Interviewer: The target is a DUF1659 domain-containing protein from Bacillaceae.

Target sequence: MAQEMLTESRLRLIFEAGIDGKGEPIFKTKTFNNITKSATADQLYQAAQAIAALSADLLSGVERSDSSQIIG

Starting binder: SSNYEVEVEGQKFTLAQVRRMRRLVAAAISLLEPPPEGEEAKAAKGPEEVDPRAELAKLRRLRREFKEAAEAQ

Co-folded model of the target and the binder:
Amino acid sequence: MAQEMLTESRLRLIFEAGIDGKGEPIFKTKTFNNITKSATADQLYQAAQAIAALSADLLSGVERSDSSQIIG
Amino acid sequence: SSNYEVEVEGQKFTLAQVRRMRRLVAAAISLLEPPPEGEEAKAAKGPEEVDPRAELAKLRRLRREFKEAAEAQ
Repeated sequence: MAQEMLTESRLRLIFEAGIDGKGEPIFKTKTFNNITKSATADQLYQAAQAIAALSADLLSGVERSDSSQIIG
Repeated sequence: SSNYEVEVEGQKFTLAQVRRMRRLVAAAISLLEPPPEGEEAKAAKGPEEVDPRAELAKLRRLRREFKEAAEAQ
């Protein structure tokens, strides 16, 4: 029977960094690889707020991405 | 009057904000520690990827600054 094994969690912060020449928002991202796999959404959001407090750009989004190995 | 402020990265924080930042910075450090073992010296692979060692060092410095600010009352 196949099993899923979480191998990596990543946190991605999305910032609004102004407006381009066409009047559309410019987005920048910061990606943190290999974060603690057991992190809860609250912990991730709190961490994002701390990191965003150090940025001149506005925090627009917080995303978690997980990678898993499927083992037979 | 207690208008204590810590200036970090061009920003000023009130005492209430310092206490909040202590909790938030601790959460961020907890998220990035411990790094996976072995060759986890650097994981940044592109312009959008954060160097976890540099970010962790910055967060630890901020933790120390906010702790000192909170205790100086």

Designer: Every structure and outcome here is a computed prediction, not a laboratory measurement.

Interviewer: What does L24V+A28G, in the binder's first helix, do?

Designer: It is predicted to be deleterious, so the starting design remains the parent. There, L24 rests against target Q46 and A50, and A28 against target A47. The mutant cannot be placed reliably on the target. Shortening both side chains may loosen the fit, and glycine can destabilize a helix, but neither edit can be blamed separately.

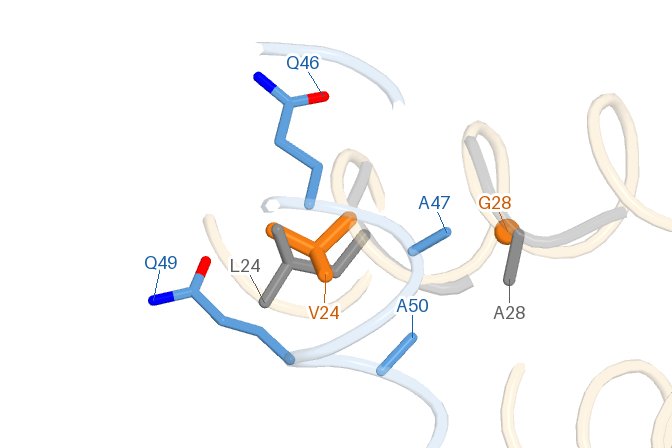
Binder edits L24V+A28G near Q46, A47, Q49 and A50, with old side chains gray, new ones orange and target residues blue. These views use one predicted model apiece and draw its polar contacts as dashes; the text follows the consensus of the predictions, so the two can differ.

Interviewer: How about L31Y+E48G, at the end of that helix and in the long loop after it?

Designer: The pair is predicted to be neutral and is not kept. Binder Y31 retains the backbone hydrogen bond to target T36, but trades leucine's packing with target L44 and A47 for contacts with T36 and Q43, including a hydrogen bond to Q43. Binder G48 loses target T29 while still pairing with the backbone of T31. Elsewhere, binder E55 gains a salt bridge to target K30, so gains and losses may cancel.

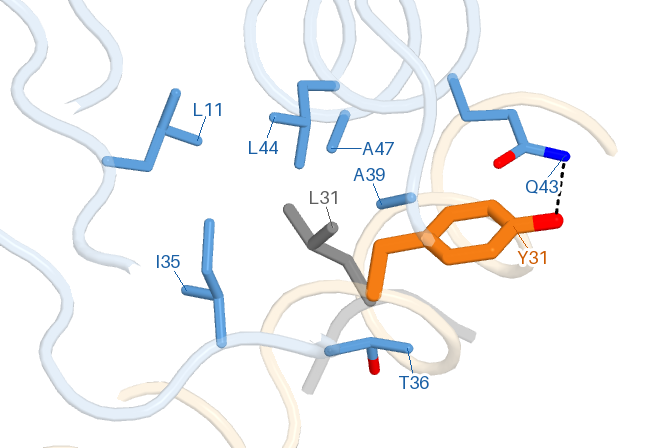
Binder edit L31Y among target T36, A39, Q43, L44 and A47.

Interviewer: And E49A, in the same loop?

Designer: The prediction is neutral, leaving the parent unchanged. Glutamate hydrogen-bonds to target N33, whereas alanine only grazes target T31 and N33. That bond apparently adds little, as often happens when water can satisfy the same polar groups.

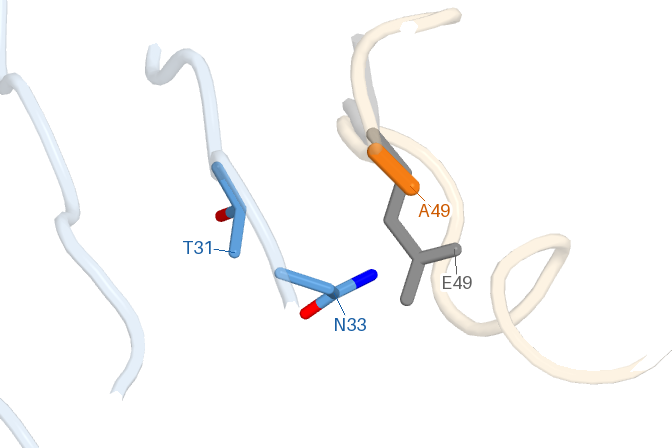
Binder edit E49A beside target T31 and N33.

Interviewer: What happens with A27Y in the first helix?

Designer: This mutant is predicted to be deleterious and is set aside. Alanine sits just within reach of target Q43, Q46 and A47. With tyrosine, the modelled arrangement is too uncertain to read contacts from. The ring may be too bulky for the space between the helices.

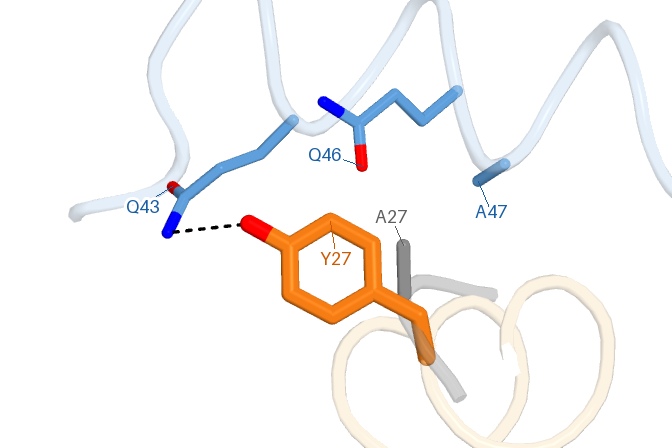
Binder edit A27Y facing target Q43, Q46 and A47.

Interviewer: What about E33N, just past that helix?

Designer: It is predicted to be strongly beneficial, and this mutant becomes the parent. Glutamate only brushes target T36, while asparagine hydrogen-bonds to the backbone of target N34. Its short amide can both donate and accept hydrogen bonds, which plausibly suits the exposed backbone of this target loop. Farther away, binder Q11 gains packing with target L54.

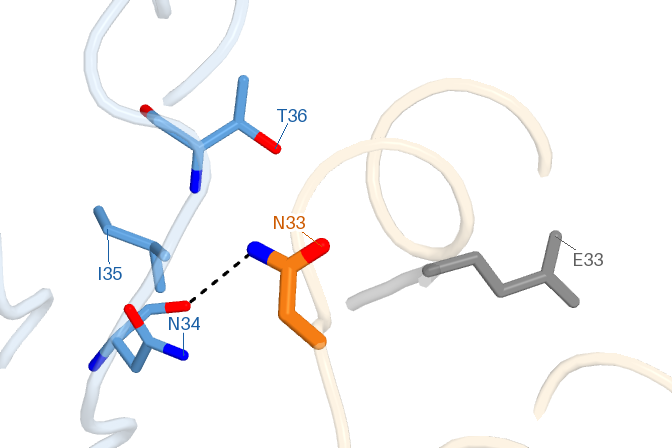
Binder edit E33N near target N34, I35 and T36, with the old binder laid onto the new pose.

Interviewer: How does A27I+E48D fare on that parent?

Designer: Together they are predicted to be beneficial, and both carry forward. In this parent, binder A27 touches target Q46, and isoleucine extends that packing to Q43. Binder D48 keeps glutamate's hydrogen bond and packing with target T29, plus the backbone pairing with T31. Meanwhile binder L31 exchanges target A47 for A39, and binder Q11 loses target L54. Broader helix packing or a less flexible acid could explain the gain, but the pair does not separate them.

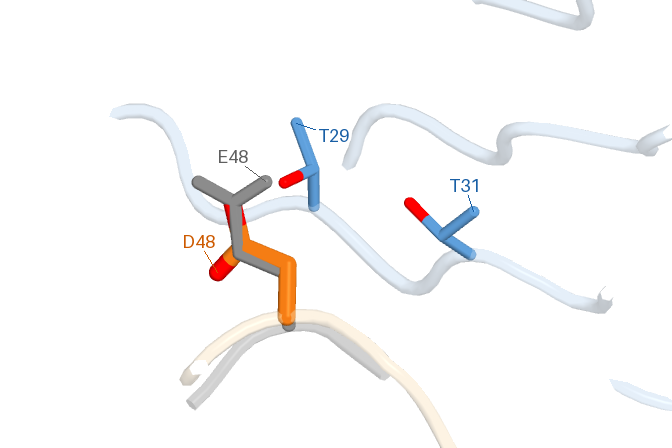
Binder edit E48D beside target T29 and T31.

Interviewer: What does the binder's loop make of N33L?

Designer: The edit is predicted to be deleterious, so asparagine stays. Leucine leans on target T36 but gives up the hydrogen bond to the backbone of target N34. Nonpolar contact seems a poor substitute for that bond.

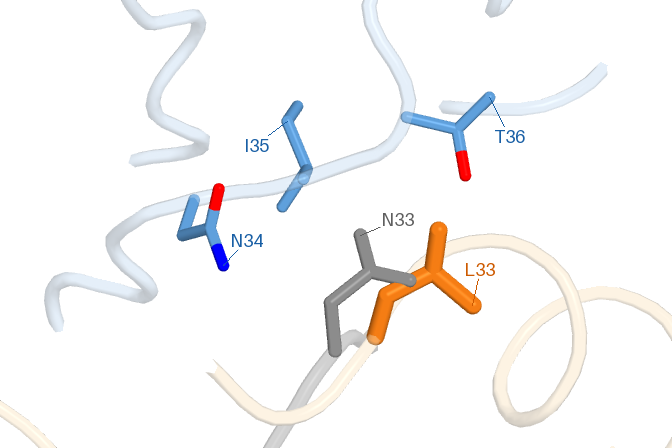
Binder edit N33L near target N34, I35 and T36.

Interviewer: And Q11N+D48Q, in the second strand and the long loop?

Designer: That combination is predicted to be deleterious and is dropped. Binder position 11 makes only glancing contact either way, with target A53 before and L54 after. Binder Q48 keeps its packing with target T29 and its backbone pairing with T31, but loses the T29 hydrogen bond. That loss, or the missing charge, is a plausible cause, though Q11N may contribute.

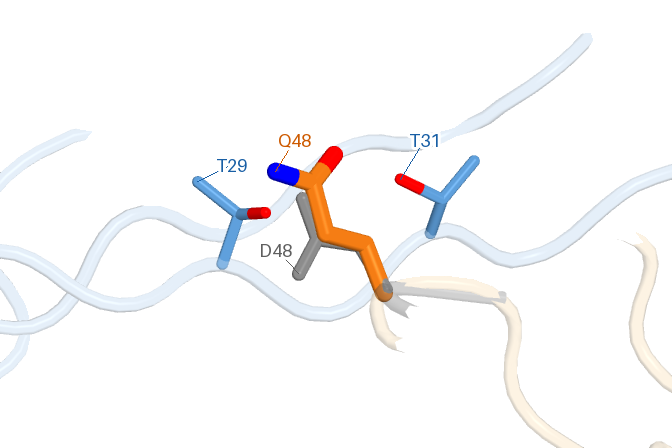
Binder edit D48Q beside target T29 and T31.

Interviewer: What comes of L31F+L59F, one edit in each helix?

Designer: A strongly deleterious effect is predicted, and the parent stands. Binder F31 keeps leucine's contacts with target A39 and L44 and adds L11, I35 and A47. Binder F59 settles against target I51, which leucine scarcely reaches. Binder S30, however, loses its backbone hydrogen bond to target T36. The contacts do not readily explain so large a setback, though the rings may force a less favorable fit.

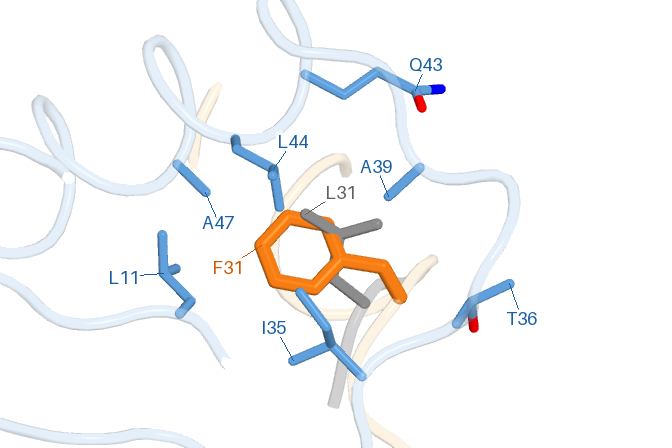
Binder edit L31F among target L11, I35, T36, A39, L44 and A47.

Interviewer: How does V25E in the first helix turn out?

Designer: It is predicted to be strongly deleterious, so valine is retained. V25 has only marginal contact with target A50, and the mutant yields no dependable placement. Glutamate might bury a charge at the interface or disturb the binder's own core, but the contacts cannot settle that.

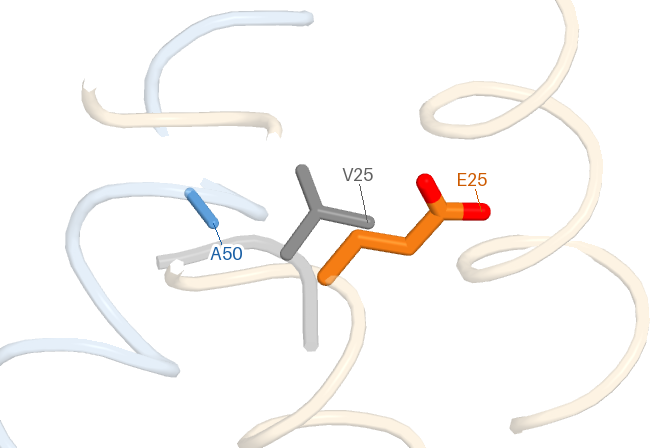
Binder edit V25E near target A50.

Interviewer: What about L31Q by itself?

Designer: The prediction is strongly deleterious, and leucine stays. Glutamine preserves the backbone hydrogen bond with target T36 but loses the packing against target A39 and L44. As a single edit, it suggests that this nonpolar patch needs a suitable side chain as well as the backbone bond next to it.

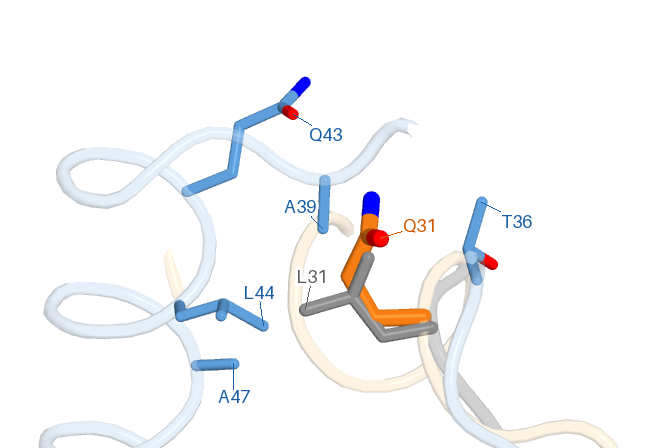
Binder edit L31Q among target T36, A39, Q43, L44 and A47.

Interviewer: And N33P in the binder's loop?

Designer: Proline is predicted to be deleterious and is not adopted. It lies against target N34, but cannot make asparagine's side-chain hydrogen bond to that residue's backbone. The missing bond probably matters, and proline also restricts the shapes the loop can take.

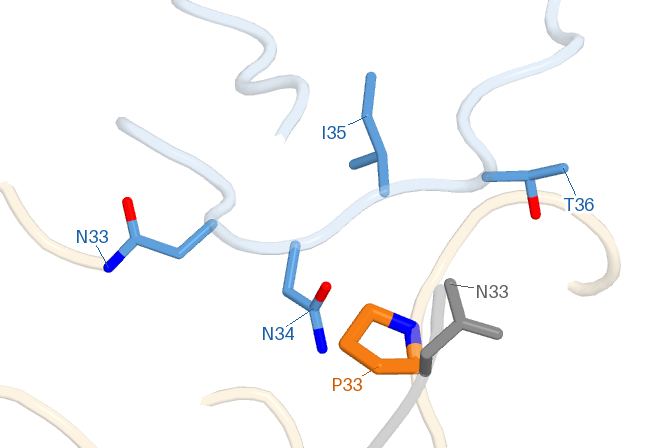
Binder edit N33P near target N33, N34, I35 and T36.

Interviewer: What does N33Y do at that position?

Designer: It is predicted to be strongly deleterious, so the parent holds. Tyrosine meets target F32 and abandons the bond to target N34. The surroundings shift too: binder I27, L31 and E55 lose target Q43, L44 and F32, respectively, while new contacts include binder L32 with target A47 and I51. The ring seems to disturb neighboring packing on top of removing the bond.

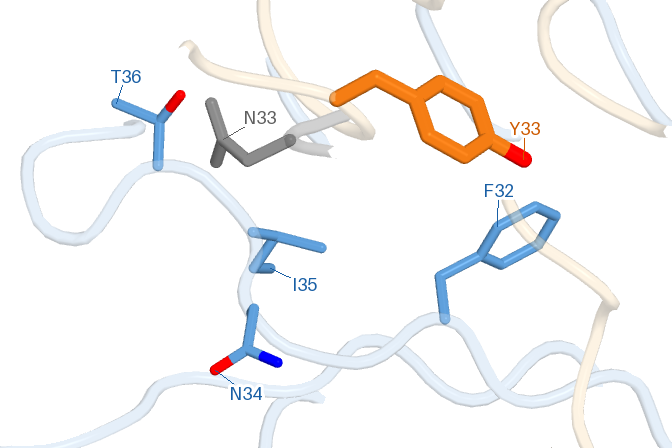
Binder edit N33Y near target F32, N34, I35 and T36.

Interviewer: How about D48L, farther along the loop?

Designer: A deleterious effect is predicted, and aspartate remains. Leucine still contacts target T29 and pairs with the backbone of T31, but loses the T29 hydrogen bond, as glutamine does. This suggests that the bond or the acidic group helps in this parent. Glycine loses both without a net cost in L31Y+E48G, but there the parent differs and a second edit may compensate.

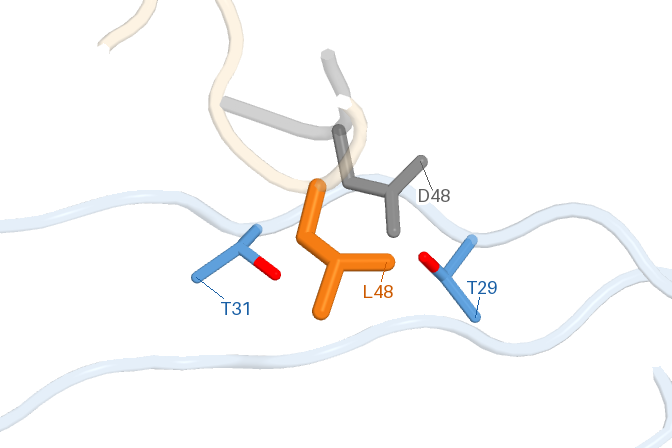
Binder edit D48L beside target T29 and T31.

Interviewer: Back in the first helix, what is the effect of I27N?

Designer: It is predicted to be deleterious and is left out. Asparagine touches target Q43 and even hydrogen-bonds to its backbone, but isoleucine's packing with target Q46 disappears. Although glutamines have polar tips, their stems are nonpolar, and covering both may be worth more than the new bond.

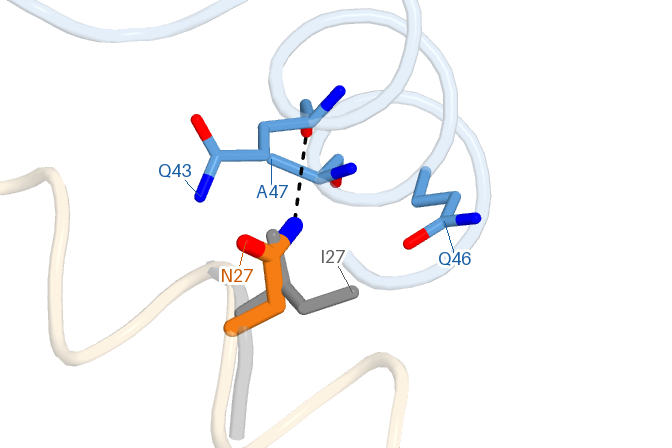
Binder edit I27N facing target Q43, Q46 and A47.

Interviewer: And R20Y+S30I, both in that helix?

Designer: This mutant is predicted to be neutral, so neither edit carries forward. Tyrosine hydrogen-bonds to target Q49 just as arginine does. Binder position 30 bonds to target T36 through its backbone, which isoleucine also supplies. Preserving both interactions probably explains why little changes.

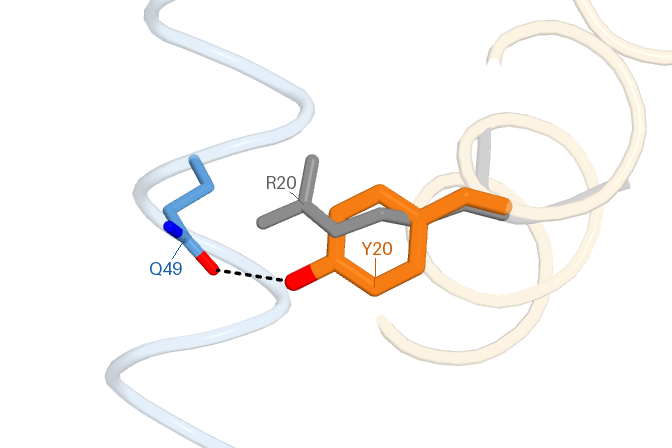
Binder edit R20Y beside target Q49.

Interviewer: What happens with I27G?

Designer: Glycine is predicted to be deleterious, and isoleucine stays. The packing against target Q43 and Q46 vanishes with no consistent contact in its place, and binder L31 loses target A39. Isoleucine may support neighboring contacts as well as its own, and glycine may also make the helix less stable.

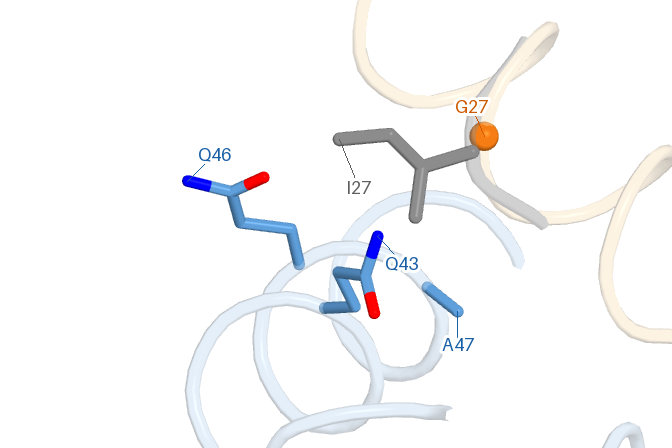
Binder edit I27G facing target Q43, Q46 and A47.

Interviewer: How does L62A in the second helix fare?

Designer: It is predicted to be beneficial and is kept. Alanine still rests against target L54, as leucine does. In addition, binder Q11 now reaches target L54, and binder F13 meets target A53 and L54. The smaller side chain may leave room for the binder's second strand to close around the end of the target helix.

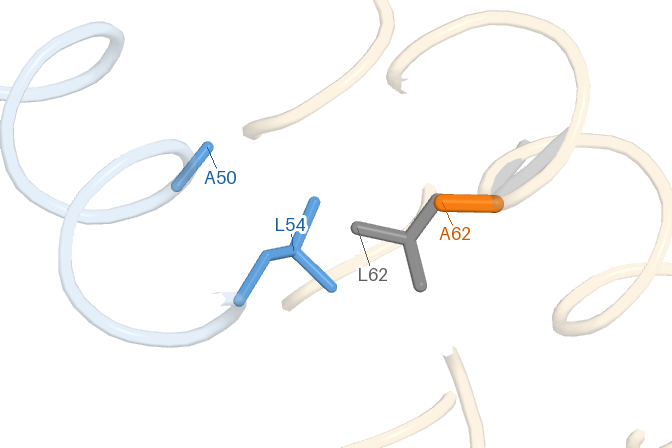
Binder edit L62A near target A50 and L54.

Interviewer: Which design ranks highest overall?

Designer: The one carrying A27I+E33N+E48D+L62A. Relative to the start, that combination is predicted to be strongly beneficial, and its interface is modelled with confidence.

Final binder: SSNYEVEVEGQKFTLAQVRRMRRLVAIAISLLNPPPEGEEAKAAKGPDEVDPRAELAKLRRARREFKEAAEAQ

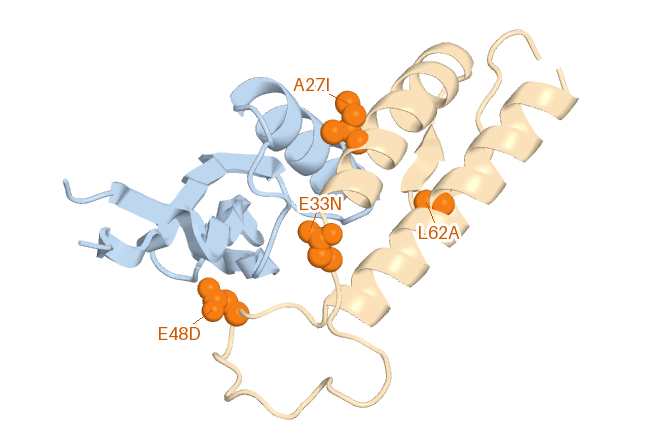
The whole final complex, with the target pale blue, the binder pale orange and side chains that differ from the start as orange spheres.

Interviewer: What does this target want from a binder?

Designer: Along the target helix, the predictions favor nonpolar side chains of fitting size. Binder L31 covers target A39 and L44, I27 spans target Q43 and Q46, and binder M21, L24 and A28 extend that surface. Around target L54, they favor a small alanine at binder position 62, with binder Q11, F13 and F66 sharing the packing.

Along the target's strand and loop, they favor hydrogen bonds. Binder D48 and V50 pair with the backbone of target T31, while the backbones of binder S30 and L31 hold target T36. Short polar side chains complete this edge: asparagine at binder position 33 for the backbone of target N34, and aspartate at 48 for target T29, a bond glutamate also makes.

On the binder, positions 20, 30 and 49 appear tolerant of the replacements tried. The predictions argue against glutamate at 25, glutamine at 31, tyrosine, asparagine or glycine at 27, leucine, proline or tyrosine at 33, and leucine at 48. They also disfavor shrinking 24 and 28 together, or placing phenylalanine at both 31 and 59, even though those rings touch more of the target.